# Antibody substitutions against an HTH cro/C1-type domain-containing protein

The target, an HTH cro/C1-type domain-containing protein: MNIKNQTQDRQQILIDLYMQYLLNEITLGQLLAYLRKNILSMSQEQYANLVGISRRTLTDIEQDKGKLTQSVLDKVFKPLGLKAGLVPTHEHIVKKIIKPLE

The starting antibody Fv, with its heavy chain (HC) and light chain (LC) each numbered sequentially: VH: EVQLVESGGGLVQPGGSLRLSCAASGFYIQVDAMNWVRQAPGKGLEWVGEIDNEGDGITTHYAESVKGRFTISRDDSKNSLYLQMNSLKTEDTAVYYCARMVKRRSSSGGISKFFDPWGQGTTVTVSS VL: DIVMTQTPLSLSVTPGQPASISCKSSQSVVDSEGNTYLNWVLQKPGQSPQRLIYEVSKRHSGVPDRFSGSGSGTDFTLKISRVEAEDVGVYYCMQAVSNPTFGQGTKLEIK

Modelled complex:
Amino acid sequence: MNIKNQTQDRQQILIDLYMQYLLNEITLGQLLAYLRKNILSMSQEQYANLVGISRRTLTDIEQDKGKLTQSVLDKVFKPLGLKAGLVPTHEHIVKKIIKPLE
Amino acid sequence: EVQLVESGGGLVQPGGSLRLSCAASGFYIQVDAMNWVRQAPGKGLEWVGEIDNEGDGITTHYAESVKGRFTISRDDSKNSLYLQMNSLKTEDTAVYYCARMVKRRSSSGGISKFFDPWGQGTTVTVSS
Amino acid sequence: DIVMTQTPLSLSVTPGQPASISCKSSQSVVDSEGNTYLNWVLQKPGQSPQRLIYEVSKRHSGVPDRFSGSGSGTDFTLKISRVEAEDVGVYYCMQAVSNPTFGQGTKLEIK
Repeated sequence: MNIKNQTQDRQQILIDLYMQYLLNEITLGQLLAYLRKNILSMSQEQYANLVGISRRTLTDIEQDKGKLTQSVLDKVFKPLGLKAGLVPTHEHIVKKIIKPLE
Repeated sequence: EVQLVESGGGLVQPGGSLRLSCAASGFYIQVDAMNWVRQAPGKGLEWVGEIDNEGDGITTHYAESVKGRFTISRDDSKNSLYLQMNSLKTEDTAVYYCARMVKRRSSSGGISKFFDPWGQGTTVTVSS
Repeated sequence: DIVMTQTPLSLSVTPGQPASISCKSSQSVVDSEGNTYLNWVLQKPGQSPQRLIYEVSKRHSGVPDRFSGSGSGTDFTLKISRVEAEDVGVYYCMQAVSNPTFGQGTKLEIK
């Protein structure tokens, strides 16, 4: 993993973390918490207000607690350019989709 | 690849101080809870403490045996974890490992947690 | 802290014979969401600890299928169906529902 600076590093960080999420190396909550704090530089209160949910709901999501609707996931990830979608359950299938030649 | 490499072990007298380092590569150290685990000669594994994120802050937790004497910190720009050990005692003699607490989706619909990877360890000897 | 108690603390096994290690926790290792954070860790002679079993019964990548984990609540078991020379080392159960704690370890040796 290559840690770099500023605007280009932000895009690379998003890509790196999202790939880790797809490969089940991190959870949805870890992805959200990291990107909220390090890409958007927002507190939980600020972010919850931005996406229209309670701070408690955001805390639960970041801690991987409770059950989430697709509607909540879409709202929460919209500022990050992400939405709810299907991810293959088998790691080798994910690997074939995202990095066949790289 | 994901790797952890400890350094900073050595010989120190009781009452002394020592600072251990753990360099992480292959992941962002802020994402996961990072831990120190130690093993005294001929003994089992003993958790020492962790550093993690909680909400908008950073939290640390320590085993009772080291609380008040040991401090865990990290430097995100260097992707490194540290253990500051003060007021060292002979019972602190051990190999010290850093370890990442991985959190992942379970195929059963929940969450799994486990240590992976472990570092190679660095030896601390507290002796007169 | 949750106390993890392993039995036996030492095993000497003829190659090809089964082995069984018990791990009991002083409290439930299941969180409010129903996740069970019970792990087994192996430390081979002269090496760092390494992952073996997670979520009670799931083998990490590269772990042979002769290793199996079972149990629930506070009572857990690791079994090796046919012990091989490469299995020597110390086996630890560990919980991660709270501050991680380890069992005392079970040393596996070949007769």

All structures and outcomes here come from computed predictions of the interface, with nothing measured in a laboratory.

## 1. HC I58 and R104

What follows from I to T at HC position 58 plus R to Q at HC position 104? The isoleucine has no lasting target contact, while the arginine, in CDR-H3, rests against target N24.

The mutant ranks better than the start and becomes the baseline. HC T58 makes no lasting contact either, and Q104 still meets target N24, so the contacts neither explain the gain nor assign it to one substitution.

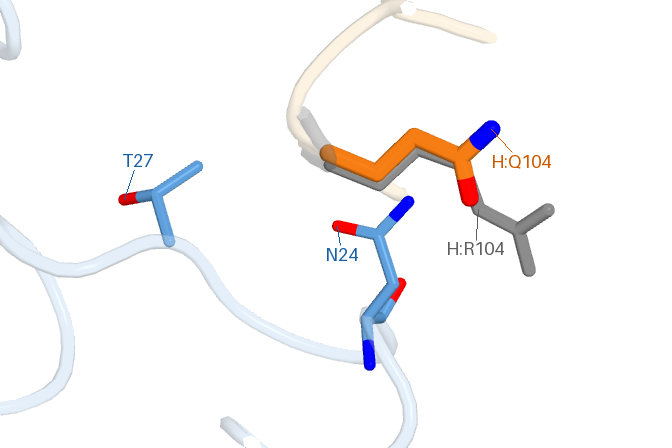
R to Q at HC position 104 beside target N24 and T27, with the old side chain gray, the new orange and the target blue. Only one of the repeated predictions is pictured each time, with dashes for its possible hydrogen bonds; the text goes by what most predictions agree on, which may be fewer bonds.

## 2. HC G55

In CDR-H2, this glycine's backbone hydrogen-bonds to target R36. How does G to S at position 55 fare?

Predicted affinity is far lower, so glycine stays. No reliable bound arrangement emerges; perhaps the loop needs glycine's small size or backbone freedom.

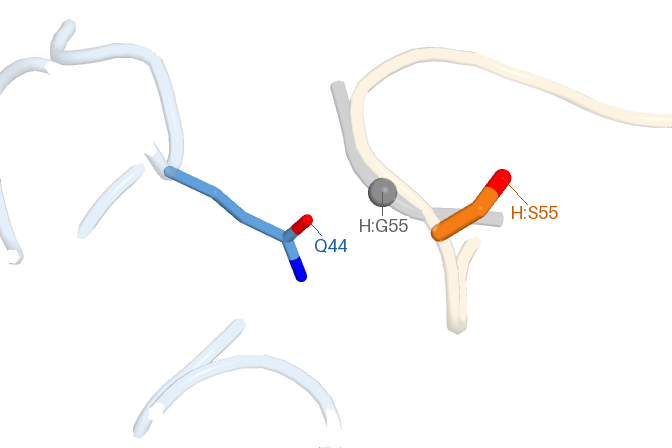
G to S at HC position 55, near target Q44.

## 3. HC Y28 and V102

What about Y to D at HC position 28 with V to P at HC position 102? The CDR-H1 tyrosine lies against target helix residues D16 and L17, hydrogen-bonding to the former. The valine only grazes target E25.

This pair scores far below the baseline and cannot be placed with confidence. Aspartate may repel target D16, or proline may distort CDR-H3.

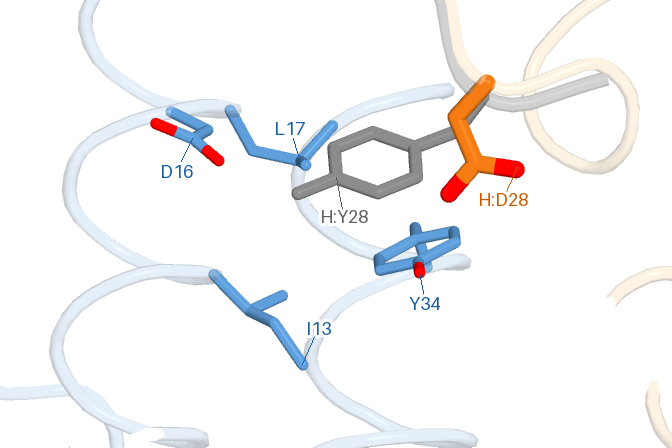
Y to D at HC position 28, overlaid on the earlier pose with target I13, D16, L17 and Y34.

## 4. HC Q30 and LC E33

HC Q30 leans on target Y34 and hydrogen-bonds to target N38. LC E33, in CDR-L1, touches target K65 and bonds to the target's G66 backbone. Where do Q to M at HC position 30 and E to P at LC position 33 lead?

The mutant ranks worse. Methionine contacts target Y34 and N38 without the hydrogen bond, proline has no steady partner, and HC D32 and K103 lose their contacts with target Q30. Any of these losses could contribute.

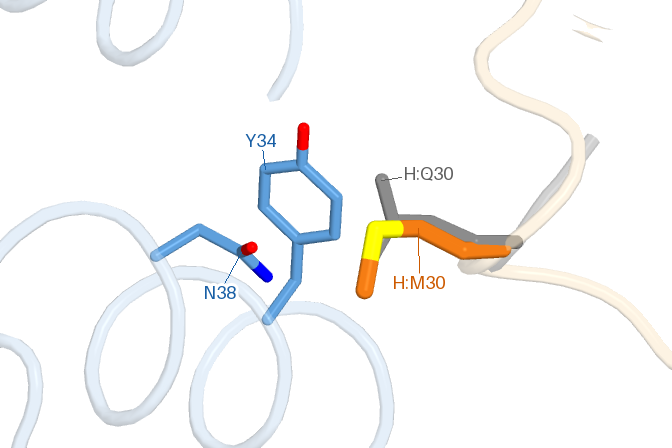
Q to M at HC position 30, with target Y34 and N38.

## 5. HC I111

This CDR-H3 residue sits against target D64. What does I to N at position 111 do?

Predicted affinity is about the same, and the baseline stands. Asparagine hydrogen-bonds to the target's D64 backbone. HC Q104 gains a bond to target N24 as HC R105 loses one, and HC K103 leaves target Q30, so the changes may cancel.

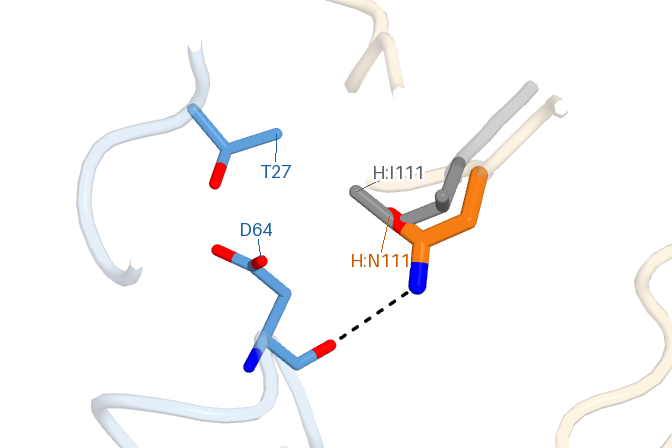
I to N at HC position 111, with target T27 and D64.

## 6. HC N53 and R105

How do N to D at HC position 53 and R to I at HC position 105 perform together? The asparagine brushes target K37, and the arginine's backbone hydrogen-bonds to target N24.

They come out far behind in the prediction, with no dependable pose. Branched isoleucine might reshape CDR-H3, or the shift toward negative charge might be unfavorable; the two substitutions' effects cannot be separated.

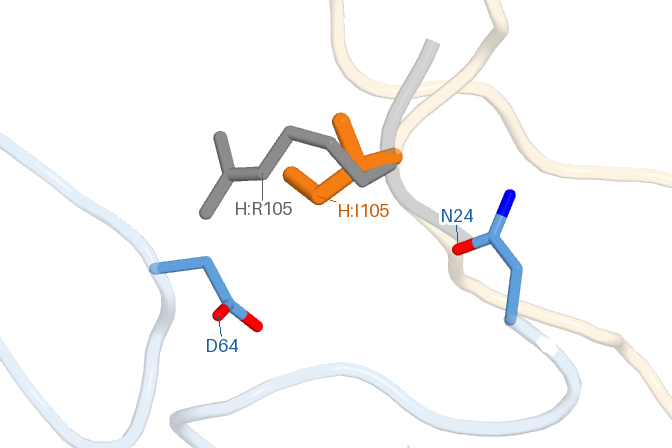
R to I at HC position 105, overlaid on the earlier pose with target N24 and D64.

## 7. LC E33

Given this glutamate's contacts with target K65 and G66, what comes of E to Y at LC position 33?

The mutant ranks about level and is not kept. Tyrosine still lies against target K65 but drops the G66 hydrogen bond. That bond may be dispensable, or offset by HC R105's added contacts with target Y21 and N24.

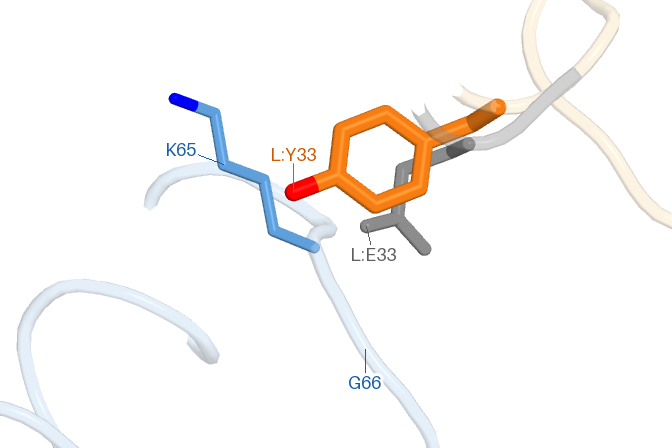
E to Y at LC position 33, with target K65 and G66.

## 8. HC D32

This CDR-H1 aspartate hydrogen-bonds to target Q30. What happens with D to Y at position 32?

Predicted affinity is higher, and tyrosine joins the baseline. It hydrogen-bonds to the target's E25 backbone and rests on target I26. The ring probably suits that nonpolar side chain, and removing a negative charge near target E25 may also help.

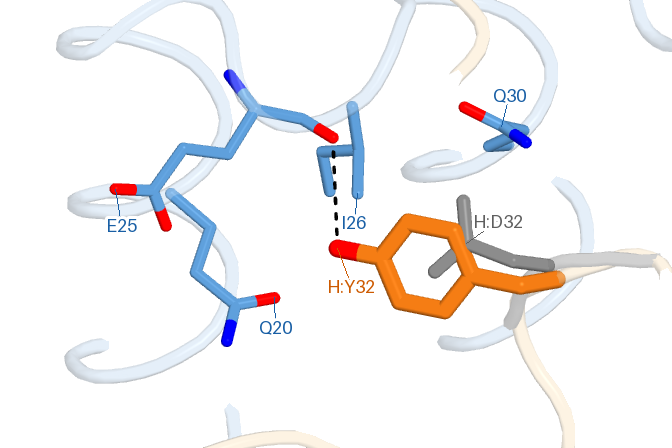
D to Y at HC position 32, with target Q20, E25, I26 and Q30.

## 9. HC Y32 and K103

What of Y to E at HC position 32 with K to Y at HC position 103? The original tyrosine engages target E25 and I26. The lysine lies along target T27, Q30 and D64, bonding to the Q63 backbone and forming a salt bridge with D64.

The mutant ranks far worse, and its placement is uncertain. Losing the ring's packing, the salt bridge or both is a plausible cause.

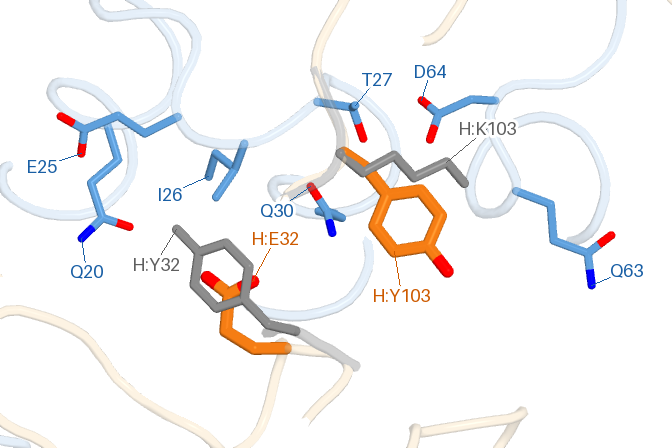
Y to E at HC position 32 and K to Y at 103, overlaid on the earlier pose with target E25, I26, Q30 and D64.

## 10. HC R105

This arginine's backbone bonds to target N24. Where does R to K at position 105 land?

It scores alongside the baseline, which keeps arginine. Lysine makes the same backbone bond, suggesting that either long, positive side chain serves.

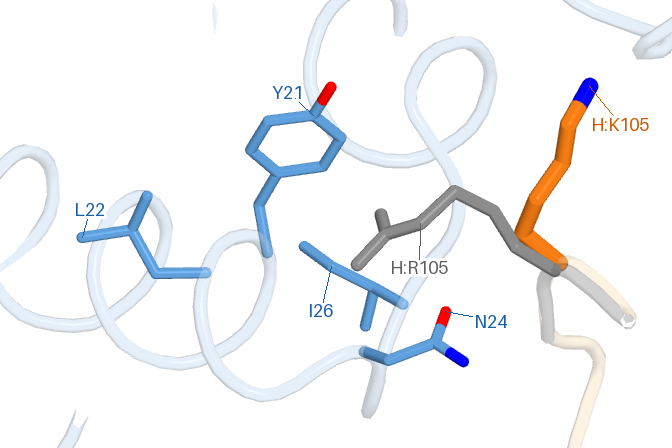
R to K at HC position 105, with target Y21, L22, N24 and I26.

## 11. HC D56

This CDR-H2 aspartate forms a salt bridge with target R36, nestles against target S43 and Q44, and bonds to the latter's backbone. What does D to R at position 56 bring?

The mutant scores far below the baseline. Arginine instead lies against the similarly charged target R55, and HC G55 loses a backbone bond to target K37. The lost network probably matters, with repulsion possibly adding to the cost.

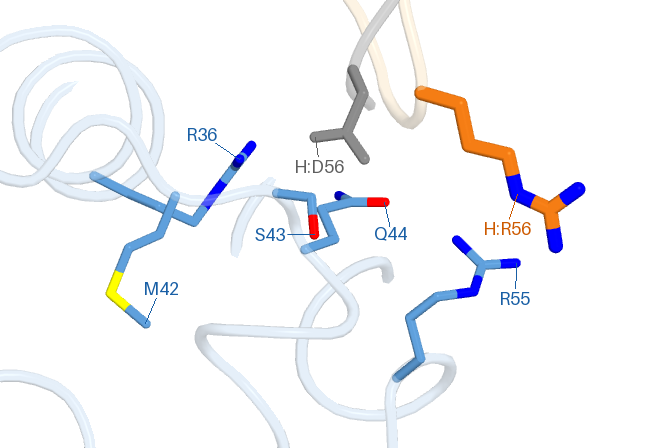
D to R at HC position 56, with target R36, S43, Q44 and R55.

## 12. HC G26

This CDR-H1 glycine scarcely reaches target Q20. How does G to F at position 26 compare?

The ranking hardly moves, and glycine remains. Phenylalanine only skims target M1, I3, K4 and Q20, apparently finding no pocket to fill.

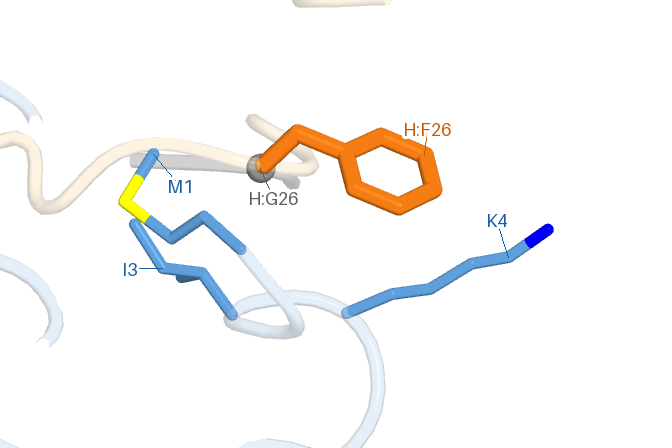
G to F at HC position 26, with target M1, I3 and K4.

## 13. HC D56

With aspartate engaging target R36, S43 and Q44, what results from D to T at position 56?

Predicted affinity is far lower. Threonine merely brushes target Q44 and R55, and HC G55 again loses its bond to target K37. Since a neutral residue also falls short, losing aspartate's interactions likely explains both mutants here better than repulsion alone.

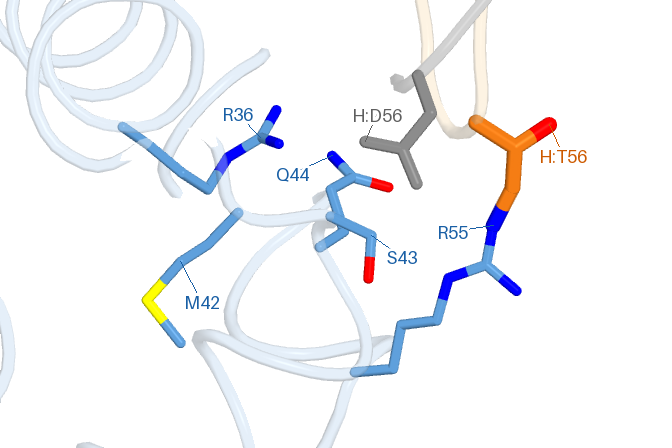
D to T at HC position 56, with target R36, S43, Q44 and R55.

## 14. HC E54

This CDR-H2 glutamate makes glancing contact with target Q63. What is the effect of E to N at position 54?

The mutant comes out ahead in the prediction and becomes the baseline. Asparagine has no lasting target contact, but target K37 now hydrogen-bonds to HC N53 in place of the HC G55 backbone. The benefit may be indirect, through loop shape or charge.

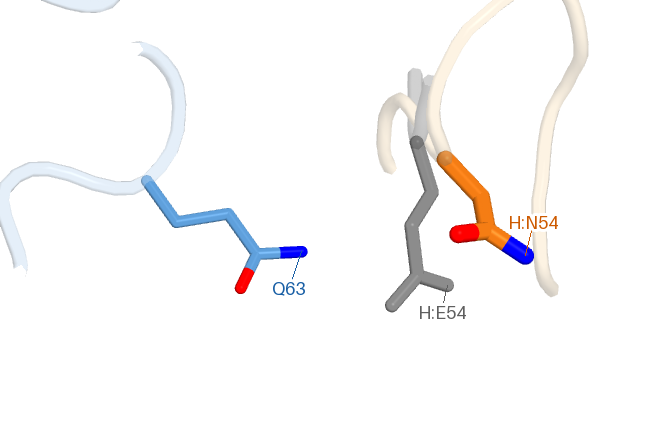
E to N at HC position 54, near target Q63.

## 15. HC Q104

Glutamine here rests on target N24. How does Q to S at position 104 rank?

It roughly ties with the baseline, so glutamine stays. Serine keeps the contact, suggesting that length matters little here. Elsewhere, HC Y32 gains a hydrogen bond to target Q20, while HC K103 loses packing against target D64.

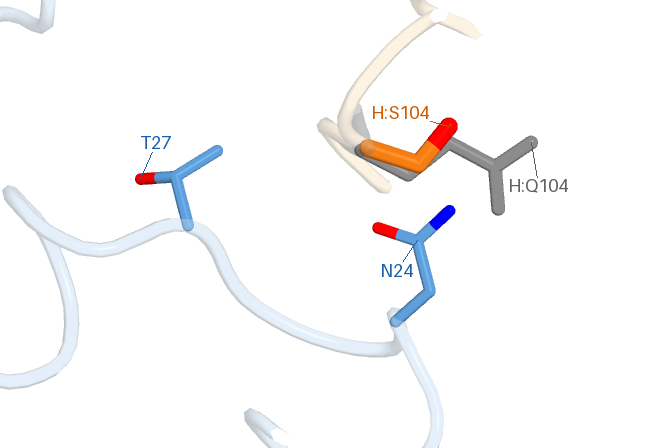
Q to S at HC position 104, with target N24 and T27.

## 16. HC I111

Isoleucine here touches target D64. What follows from I to L at position 111?

Predicted affinity is essentially unchanged, and isoleucine is retained. Leucine touches the same residue, probably because its size and chemistry are so similar.

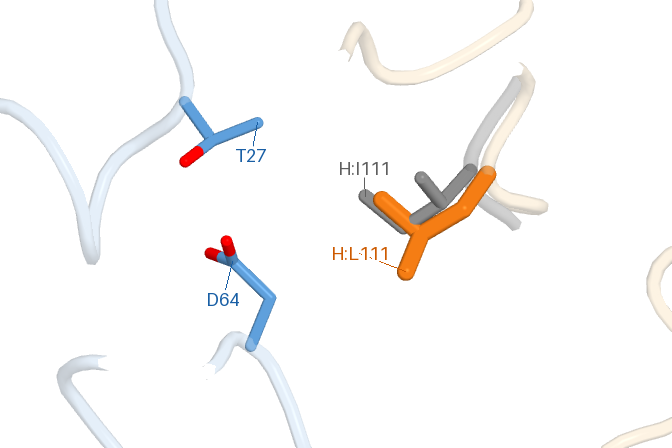
I to L at HC position 111, with target T27 and D64.

## What the predictions favor

The best design comes from mutant 14 and ranks far better than the start. It carries four HC substitutions: D to Y at position 32, E to N at 54, I to T at 58 and R to Q at 104.

Its sequence: VH: EVQLVESGGGLVQPGGSLRLSCAASGFYIQVYAMNWVRQAPGKGLEWVGEIDNNGDGTTTHYAESVKGRFTISRDDSKNSLYLQMNSLKTEDTAVYYCARMVKQRSSSGGISKFFDPWGQGTTVTVSS VL: DIVMTQTPLSLSVTPGQPASISCKSSQSVVDSEGNTYLNWVLQKPGQSPQRLIYEVSKRHSGVPDRFSGSGSGTDFTLKISRVEAEDVGVYYCMQAVSNPTFGQGTKLEIK

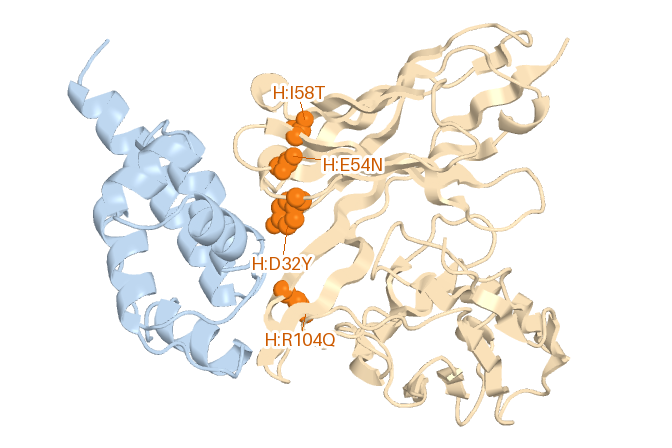
The final complex, with the target pale blue, the binder pale orange and side chains differing from the start as orange spheres.

The HC carries the modelled interface. In CDR-H1, the predictions favor packing combined with hydrogen bonds: Y28 against target D16, L17 and Y34, Q30 against target Y34 and N38, and Y32 against target E25 and I26. HC V31, never varied, adds nonpolar contact.

In CDR-H2 they favor aspartate at 56 facing target R36, glycine at 55 and asparagine over glutamate at 54, with N53 bonding to target K37. In CDR-H3 they appear to favor lysine at 103 opposite target D64 and a long, positive residue at 105. For HC 28, 30, 53, 103 and 105, however, the losses come only from paired substitutions.

HC 26, 104 and 111 tolerate the alternatives tried, as LC 33 tolerates tyrosine. The predictions argue most clearly against replacing HC G55 or D56, and more tentatively against new acidic residues in CDR-H1 or prolines in the contact loops.